# Mutating a minibinder against a cyanobacterial HTH protein

The target was an HTH cro/C1-type domain-containing protein from Cyanobacteriota.

Target sequence: MTTGLKAPSNYYLELITTFPPRPITNEAELVATQERIDSILDKKNITQDDKDYLKVLGTLVYDYEQQHEPMPVLKGIEMIEALLEESNLQPKDLISILGTDTKVEEILSGKRAPSQDEVEKLANFFNVSPRLICQKNMIDASL

Starting minibinder sequence: MSRRRLLRKLSAGILVIRLVELSNRTGFDLEDIYRLSKKYGISTVADPEELAAAYEEMKKKEAQQ

Modelled complex:
């Protein structure tokens, strides 16, 4: 018996029994849950029951992603290389931004981290947050 | 790695939750919000005024067909 809440509809009960929401514990379960979400999003007429069910599934997916390496955040050199590829640019195109071919080579080869000024120039050029370009340890500071 | 993924760093779980919340808050159909989010990006559909503008544009084009 509900405690002042409306009883679930038969359709909502069908959603749950057809694909029961459960904690996701592996990649196969993640993929299956994502496919269920996609199938509902592709429906012509998405009901409130569908929306409620989607939020439950989305919460389970989010919980798994937070615990099991969601899509990695590219940082530093890998980010710069991804941005060059996305923009259809070559490393030589960074010379006008960084000043010299030597500076570009040093940064892209990993011989040194870009300076704060270089980070800001790259971030402004690519229109991204400077934090995506900065190579930082995941641990803040001296602890 | 696409720039879109880098600039819209949201988990798949958070994306669907936000789309549902936008649909409930605004009254727009979730299917339409989903299509608009794919066309214009989640940051656009997350702003109710931009969502309404994008929705009107989409409906105008559909009415002209």
């Amino acid at each position: 018996m509900t405690t002042g809440l409306k009883a679930p509809s038969n359709y909502y009960l069908e959603l749950i029994t057809t694909f029961p929401p459960r904690p996701i514990t592996n990649e196969a379960e993640l993929v299956a849950t994502q496919e269920r979400i996609d199938s509902i999003l592709d429906k012509k007429n998405i009901t409130q029951d569908d929306k409620d069910y989607l939020k439950v599934l989305g919460t389970l997916v989010y919980d798994y992603e937070q615990q099991h390496e969601p899509m990695p955040v590219l940082k530093g050199i890998e980010m710069i290389e991804a941005l060059l590829e996305e923009s259809n640019l070559q490393p030589k195109d960074l010379i006008s931004i960084l000043g010299t071919d030597t500076k570009v080579e040093e940064i892209l080869s990993g011989k040194r981290a870009p300076s704060q000024d270089e980070v800001e120039k790259l971030a402004n050029f690519f229109n991204v947050s400077p934090r995506l370009i900065c190579q930082k340890n995941m641990i803040d500071a001296s602890l | 790695m696409s720039r879109r993924r880098l600039l819209r760093k949201l988990s798949a779980g958070i994306l669907v939750i936000r789309l549902v919340e936008l649909s409930n808050r605004t009254g727009f159909d979730l299917e339409d919000i989903y299509r608009l989010s794919k066309k214009y990006g989640i940051s656009t559909v997350a702003d109710p005024e931009e969502l309404a503008a994008a929705y009107e544009e989409m409906k105008k084009k559909e009415a002209q067909q």

All structures and binding effects described here were computed, not measured.

## 1. Binder positions 14 and 21

The first mutant changed I to V at position 14 and E to Y at position 21, both in helix 1. I14 had rested against target Y62, while E21 formed a salt bridge with target K55. With both in place, the binder appeared in the prediction to underperform the parent sequence, which was retained. No reliable complex emerged. Losing the charge pair was a plausible cost, but the shorter valine could also have contributed.

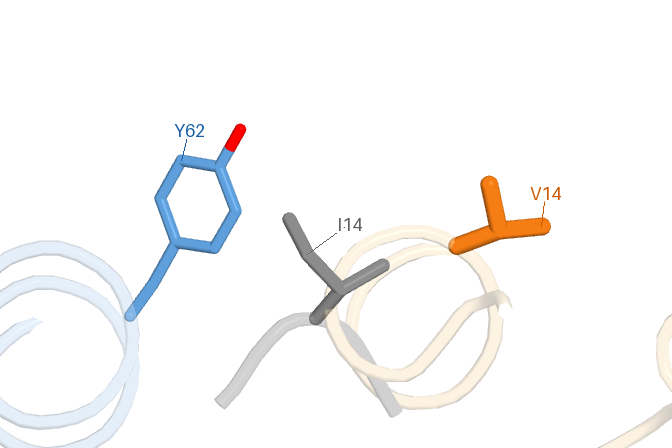
I to V at position 14, overlaid on the parent's pose near target Y62, with the old side chain gray, the new one orange and target residues blue. The close-ups each come from a single predicted structure, whose polar contacts are dashed; the description keeps to bonds found in a majority of the models.

## 2. Binder position 9

K to R at position 9 replaced a loop lysine that grazed target M71. This variant kept roughly the same predicted affinity and was not carried forward. The pose moved and the arginine found no lasting partner, consistent with a conservative exchange at the edge of the interface.

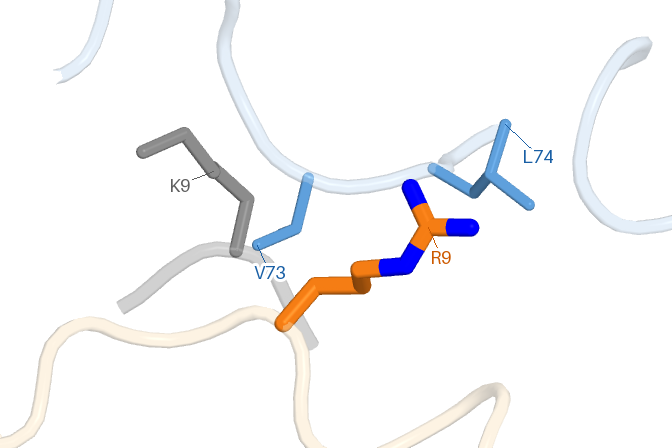
K to R at position 9, with the parent overlaid on the new pose near target V73 and L74.

## 3. Binder position 14

I to E at position 14 put an acid where isoleucine had met target Y62. The predicted outcome for target engagement was an improvement, and this mutant became the parent sequence. E14 still lay against Y62, while the binder shifted and its E31 reached target K44. Glutamate may have suited a partly exposed site, offering methylenes to the ring and a carboxylate to water.

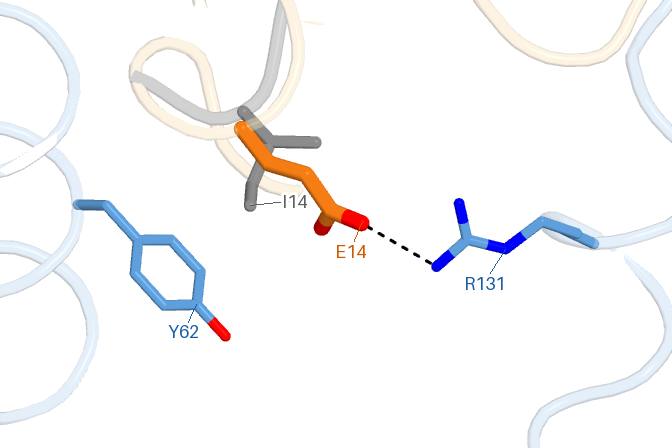
I to E at position 14, with the parent overlaid on the new pose near target Y62 and R131.

## 4. Binder position 23

S to L at position 23 replaced a helix 1 serine that hydrogen-bonded to target K51. The mutation sharply weakened predicted affinity and was dropped. The binder could not be placed with confidence. Leucine has no hydroxyl to offer the lysine, and its bulk probably fitted poorly there.

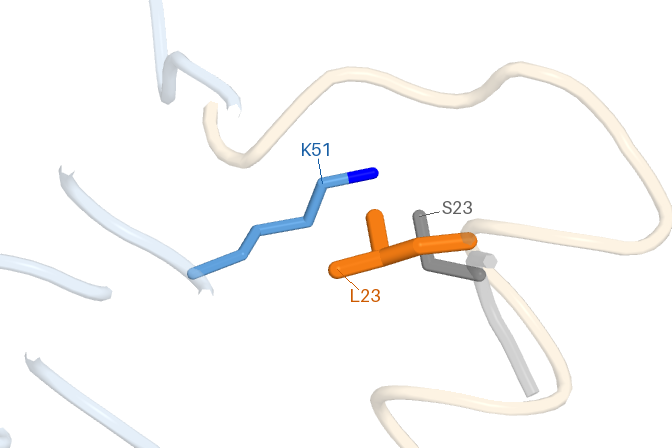
S to L at position 23, overlaid on the parent's pose beside target K51.

## 5. Binder position 4

R to Y at position 4 altered a loop residue with no regular target partner. With tyrosine in place, the modelled binder appeared to match the parent sequence, which stayed. Y4 was equally unengaged. A shift separated binder I17 from target T59 and binder E31 from target K44, apparently at little cost.

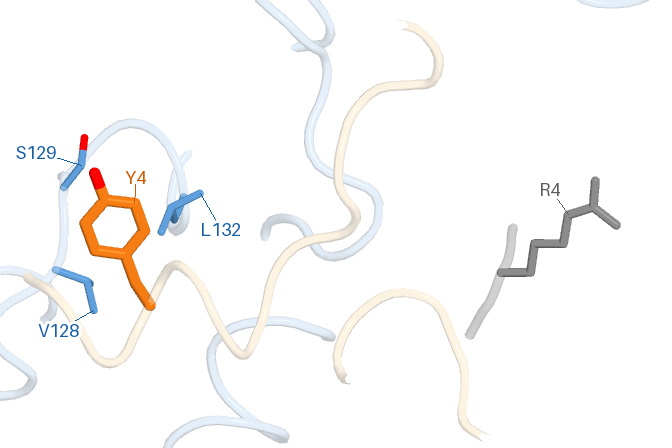
R to Y at position 4, with the parent overlaid on the new pose near target V128, S129 and L132.

## 6. Binder positions 16 and 17

V to R at position 16 came with I to Y at position 17. In helix 1, V16 had contacted target I37 and L54, and I17 had covered target K55, G58 and T59. The variant lost a great deal of predicted affinity and was set aside. It had no dependable pose. A charge facing aliphatic residues, or a large ring pressed against the target helix, could each have disrupted the fit.

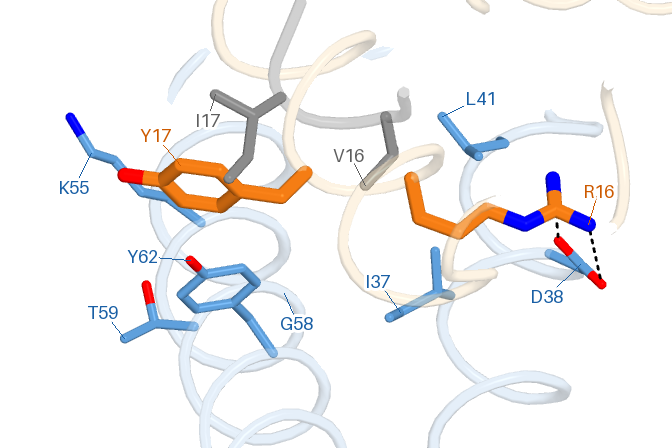
V to R at position 16 and I to Y at position 17, among target I37, L41, K55, G58 and T59.

## 7. Binder positions 13 and 16

This mutant combined G to W at position 13 with V to L at position 16. The glycine backbone had hydrogen-bonded to target E65, and the valine had touched target I37 and L54. The computed outcome for engagement was a large loss, so neither was kept. No convincing complex formed. Both mutations added volume to the same face of helix 1, suggesting crowding without identifying which was responsible.

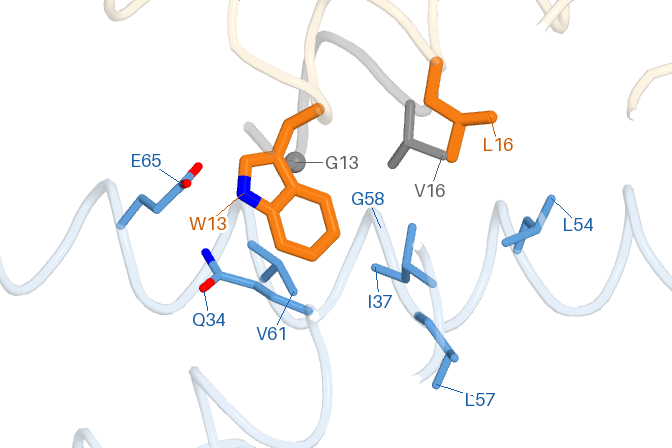
G to W at position 13 and V to L at position 16, overlaid on the parent's pose near target I37, L54, V61 and E65.

## 8. Binder positions 11 and 17

S to N at position 11 was paired with I to Y at position 17. The loop serine had hydrogen-bonded to target E65, and I17 had lain across target K55, G58 and T59. The pair greatly weakened expected affinity and was discarded. The binding mode was uncertain. Two poor mutants now shared Y17, which cast suspicion on the ring, although neither tested it alone.

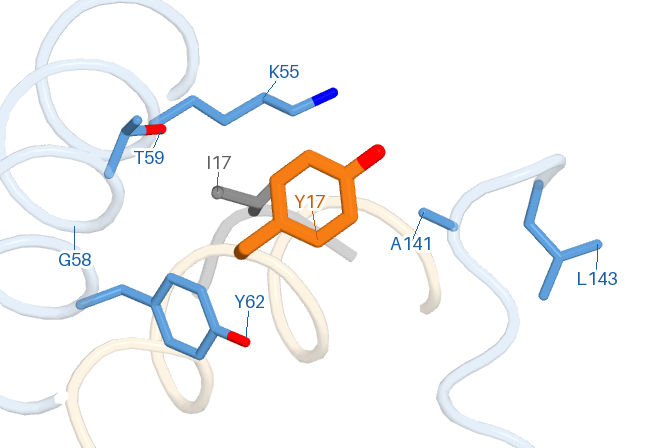
I to Y at position 17, facing target K55, G58, T59 and Y62.

## 9. Binder positions 10 and 30

The mutations were L to M at position 10, an unengaged loop site, and L to I at position 30, where helix 2 met target L41, I46 and K51. With these in place, predicted binding about matched that of the parent sequence, which was kept. M10 remained free, and I30 held I46 and K51 but lost L41. Small gains in the shifted pose, binder V16 against target G58 and binder I17 against target Y62, may have compensated.

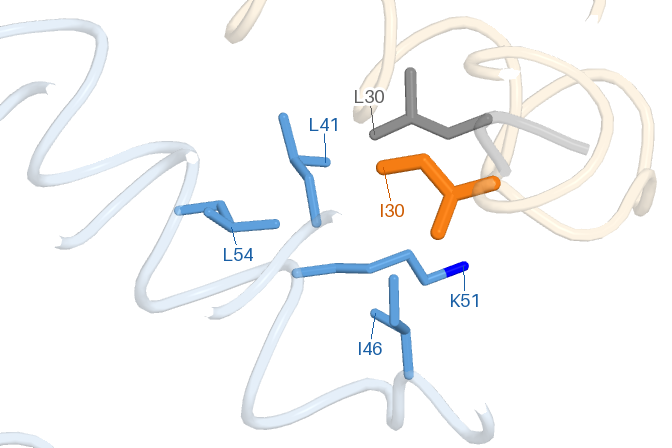
L to I at position 30, beside target L41, I46, K51 and L54.

## 10. Binder positions 12 and 30

A to H at position 12 accompanied L to Y at position 30. The alanine backbone had bonded to target E65, and the leucine had nestled among target L41, I46 and K51. This variant lost predicted affinity and was not adopted. Yet H12 kept the backbone bond, reached target Q34 and I37, and hydrogen-bonded to target D38, while Y30 retained the leucine's partners. Added bulk may have displaced helix 1, since binder V20 and E21 lost their packing against target L54 and K55, respectively.

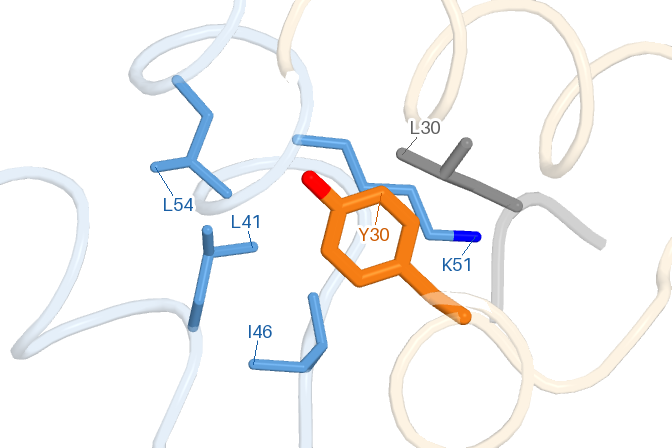
L to Y at position 30, beside target L41, I46, K51 and L54.

## 11. Binder positions 7 and 17

L to E at position 7 changed a loop residue touching target L132, and I to M at position 17 changed the side chain over target K55, G58 and T59. The modelled outcome for engagement was a loss, leaving the parent sequence in place. E7 had no stable partner, and M17 traded K55 for target Y62. Despite new contacts elsewhere, binder G13 lost its bond to target E65. Either removing the hydrophobic loop contact or repacking the helix could have explained the decline.

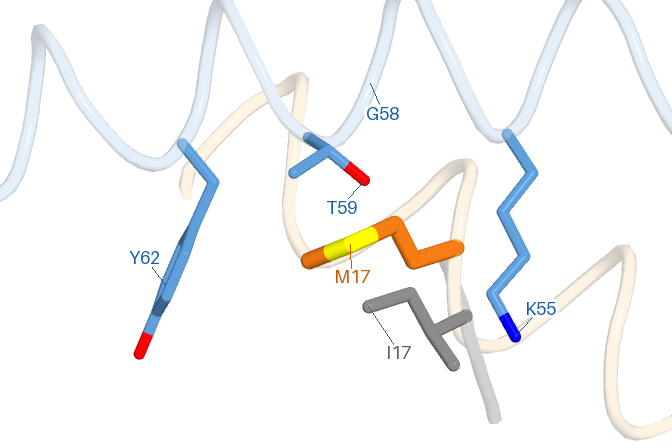
I to M at position 17, facing target K55, G58, T59 and Y62.

## 12. Binder positions 16 and 18

V to E at position 16 was combined with R to V at position 18. V16 had sat against target I37 and L54, whereas R18 had no consistent contact. Together they severely weakened predicted affinity and were rejected. The model found no trustworthy placement. Burying a carboxylate was the likelier problem, though valine at 18 could also have destabilized helix 1.

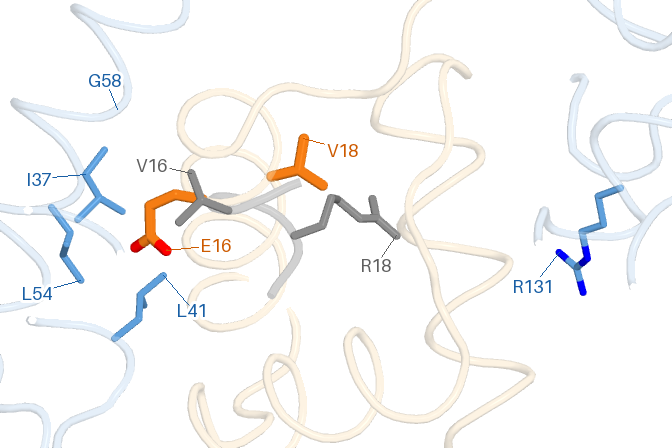
V to E at position 16 and R to V at position 18, with target I37, L41, L54, G58 and R131.

## 13. Binder positions 9 and 48

K to R at position 9 returned alongside P to F at position 48, in helix 3. Neither old residue consistently touched the target. With both in place, the binder was predicted to outbind the parent sequence by a wide margin, and replaced it. R9 met target P72, while F48 stayed off the interface. In the shifted pose, binder V16 reached target L41 and binder E31 hydrogen-bonded to the backbone of target I46. R9 had been neutral in an earlier background, so an effect of F48 on the binder's fold was plausible but unproven.

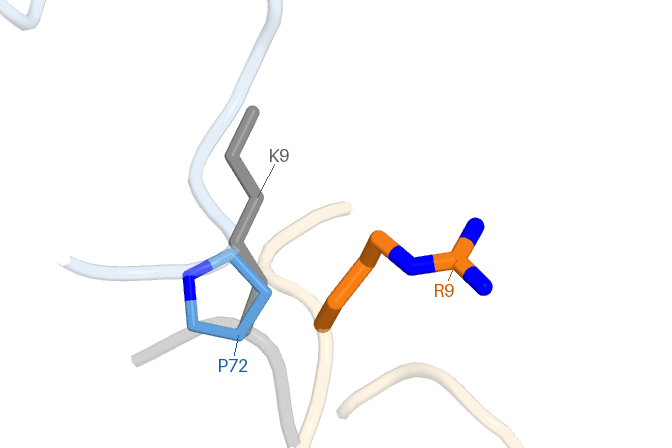
K to R at position 9, beside target P72.

## 14. Binder position 13

G to A at position 13 added a methyl group where the backbone bonded to target E65. The alanine variant lost much of its computed affinity and was dropped. A13 touched target V61 and Y62, but the backbone bonds from positions 12 and 13 to E65 disappeared, and binder V16 and L30 both left target L41. Even a methyl seemed enough to wedge the helix away from its seat.

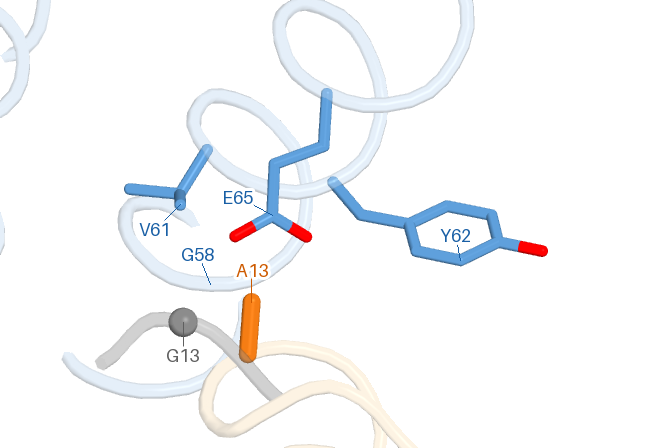
G to A at position 13, among target G58, V61, Y62 and E65.

## 15. Binder position 8

R to L at position 8 replaced a loop arginine that brushed target P72 and V73. The predicted outcome for engagement was essentially no change, and the parent sequence stood. L8 settled against target M71, while binder E31 lost its bond to the target I46 backbone. The two effects may have cancelled.

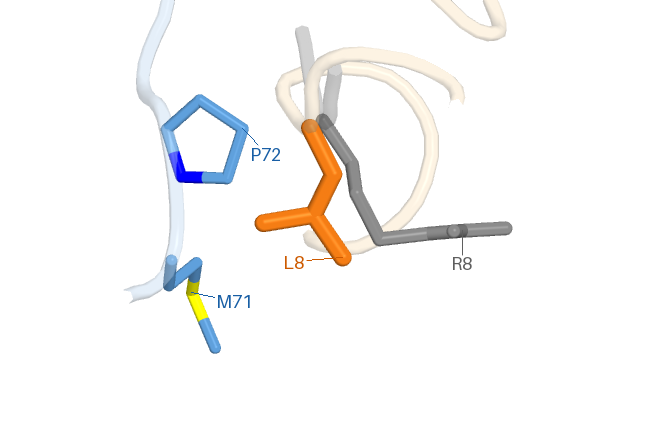
R to L at position 8, with the parent overlaid on the new pose near target M71 and P72.

## 16. Binder position 4

R to T at position 4 shortened a loop side chain that now leaned on target L74. The mutation left expected affinity about as it was and was not retained. The pose moved and T4 made no persistent contact, suggesting that the arginine had contributed little.

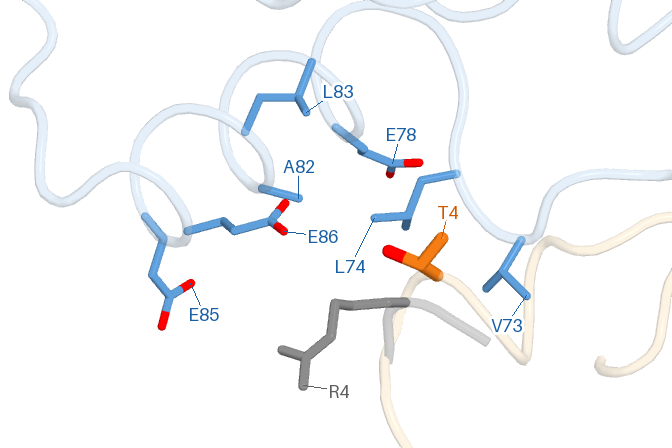
R to T at position 4, with target V73, L74, E78 and E86.

## 17. Binder positions 16 and 47

V to T at position 16 came with D to E at position 47. In this parent, V16 touched target I37 and L41, while D47 in helix 3 had no regular target partner. With both in place, the modelled binder appeared to equal the parent sequence, which was kept. T16 moved to target L54 and G58, and E47 remained unengaged. Threonine was probably tolerated because it is uncharged and shares valine's small, branched shape.

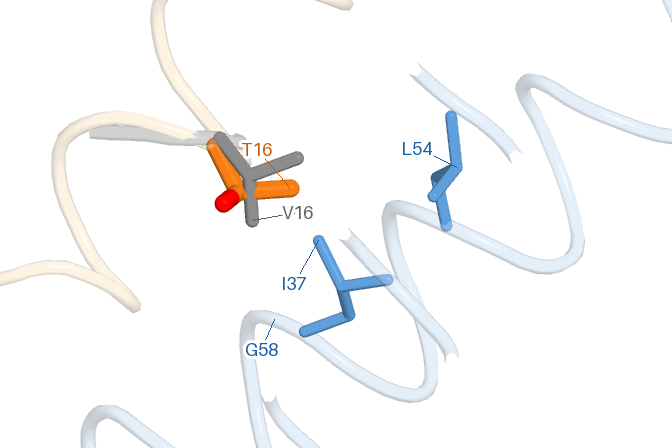
V to T at position 16, with the parent overlaid on the new pose near target I37, L54 and G58.

## 18. Binder position 30

L to Y at position 30 was now tested alone, at the site bounded by target L41, I46 and K51. The variant suffered a large drop in predicted affinity and was discarded. No credible pose remained. Given the earlier tolerance of isoleucine, this site seemed to prefer a compact aliphatic group to a long aromatic one with a polar tip.

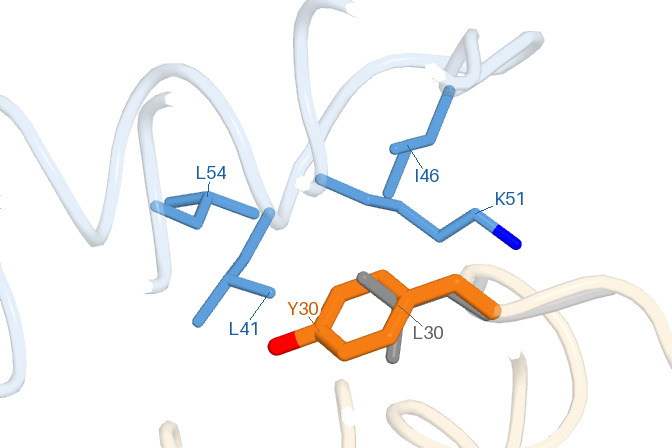
L to Y at position 30, overlaid on the parent's pose near target L41, I46, K51 and L54.

## 19. Binder positions 7 and 29

L to I at position 7 was joined by D to P at position 29, both in loops. L7 had rested on target L74, and D29 had no lasting contact. The computed outcome for engagement was an improvement, and both mutations were kept. In the adjusted pose, I7 only skimmed target K75 and E78 and P29 stayed unengaged, so the contacts did not explain the gain. Proline may have stiffened the entry to helix 2, but its effect was not isolated.

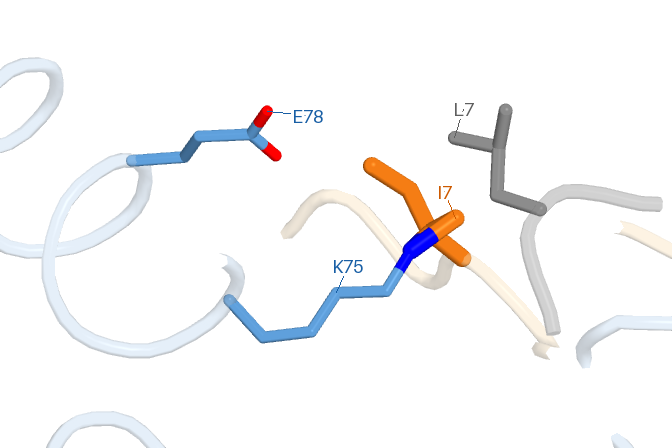
L to I at position 7, with the parent overlaid on the new pose near target K75 and E78.

## The best design and what this target wanted

The best design was predicted to bind far better than the start. It carried L to I at position 7, K to R at position 9, I to E at position 14, D to P at position 29 and P to F at position 48.

Final sequence: MSRRRLIRRLSAGELVIRLVELSNRTGFPLEDIYRLSKKYGISTVADFEELAAAYEEMKKKEAQQ

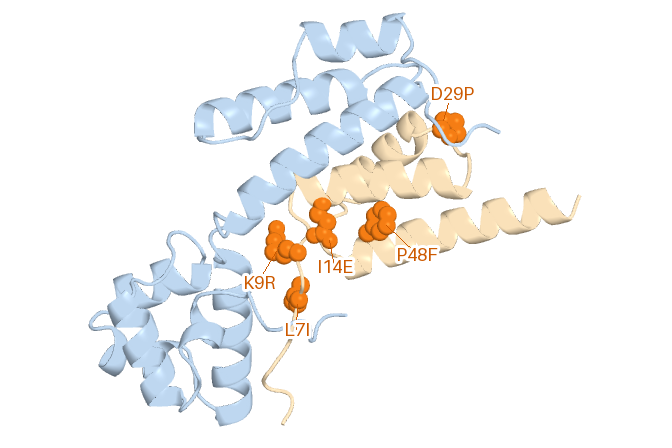
The final complex, with the target pale blue, the binder pale orange and the side chains that differ from the start as orange spheres.

The predictions favored a first helix seated closely against the target. Binder S11 and the backbones of A12 and G13 hydrogen-bonded to target E65, and glutamate was preferred to isoleucine at position 14, beside target Y62. Compact, branched side chains formed the centre: V16 against target I37 and L54, I17 over target G58 and T59, and V20 among target K51, L54 and K55. Polar residues secured the far end, with E21 pairing with target K55, S23 bonding to target K51, and N24 to target Q48 and K51.

On helix 2, the models favored leucine or isoleucine at position 30, beside target I46 and K51. Binder E31 met the target loop from K44 to I46, Y34 covered target L41, and K38 formed a salt bridge with target D42, although these binder positions were never varied.

The predictions argued against even a methyl at position 13, leucine at 23 and tyrosine at 30. Paired mutations also cautioned against charge or extra bulk at 16, tyrosine at 17 and removal of the acid at 21. Positions 4 and 8 tolerated the substitutions tried. Overall, the favored designs preserved the close-fitting centre and differed around its rim or away from the interface.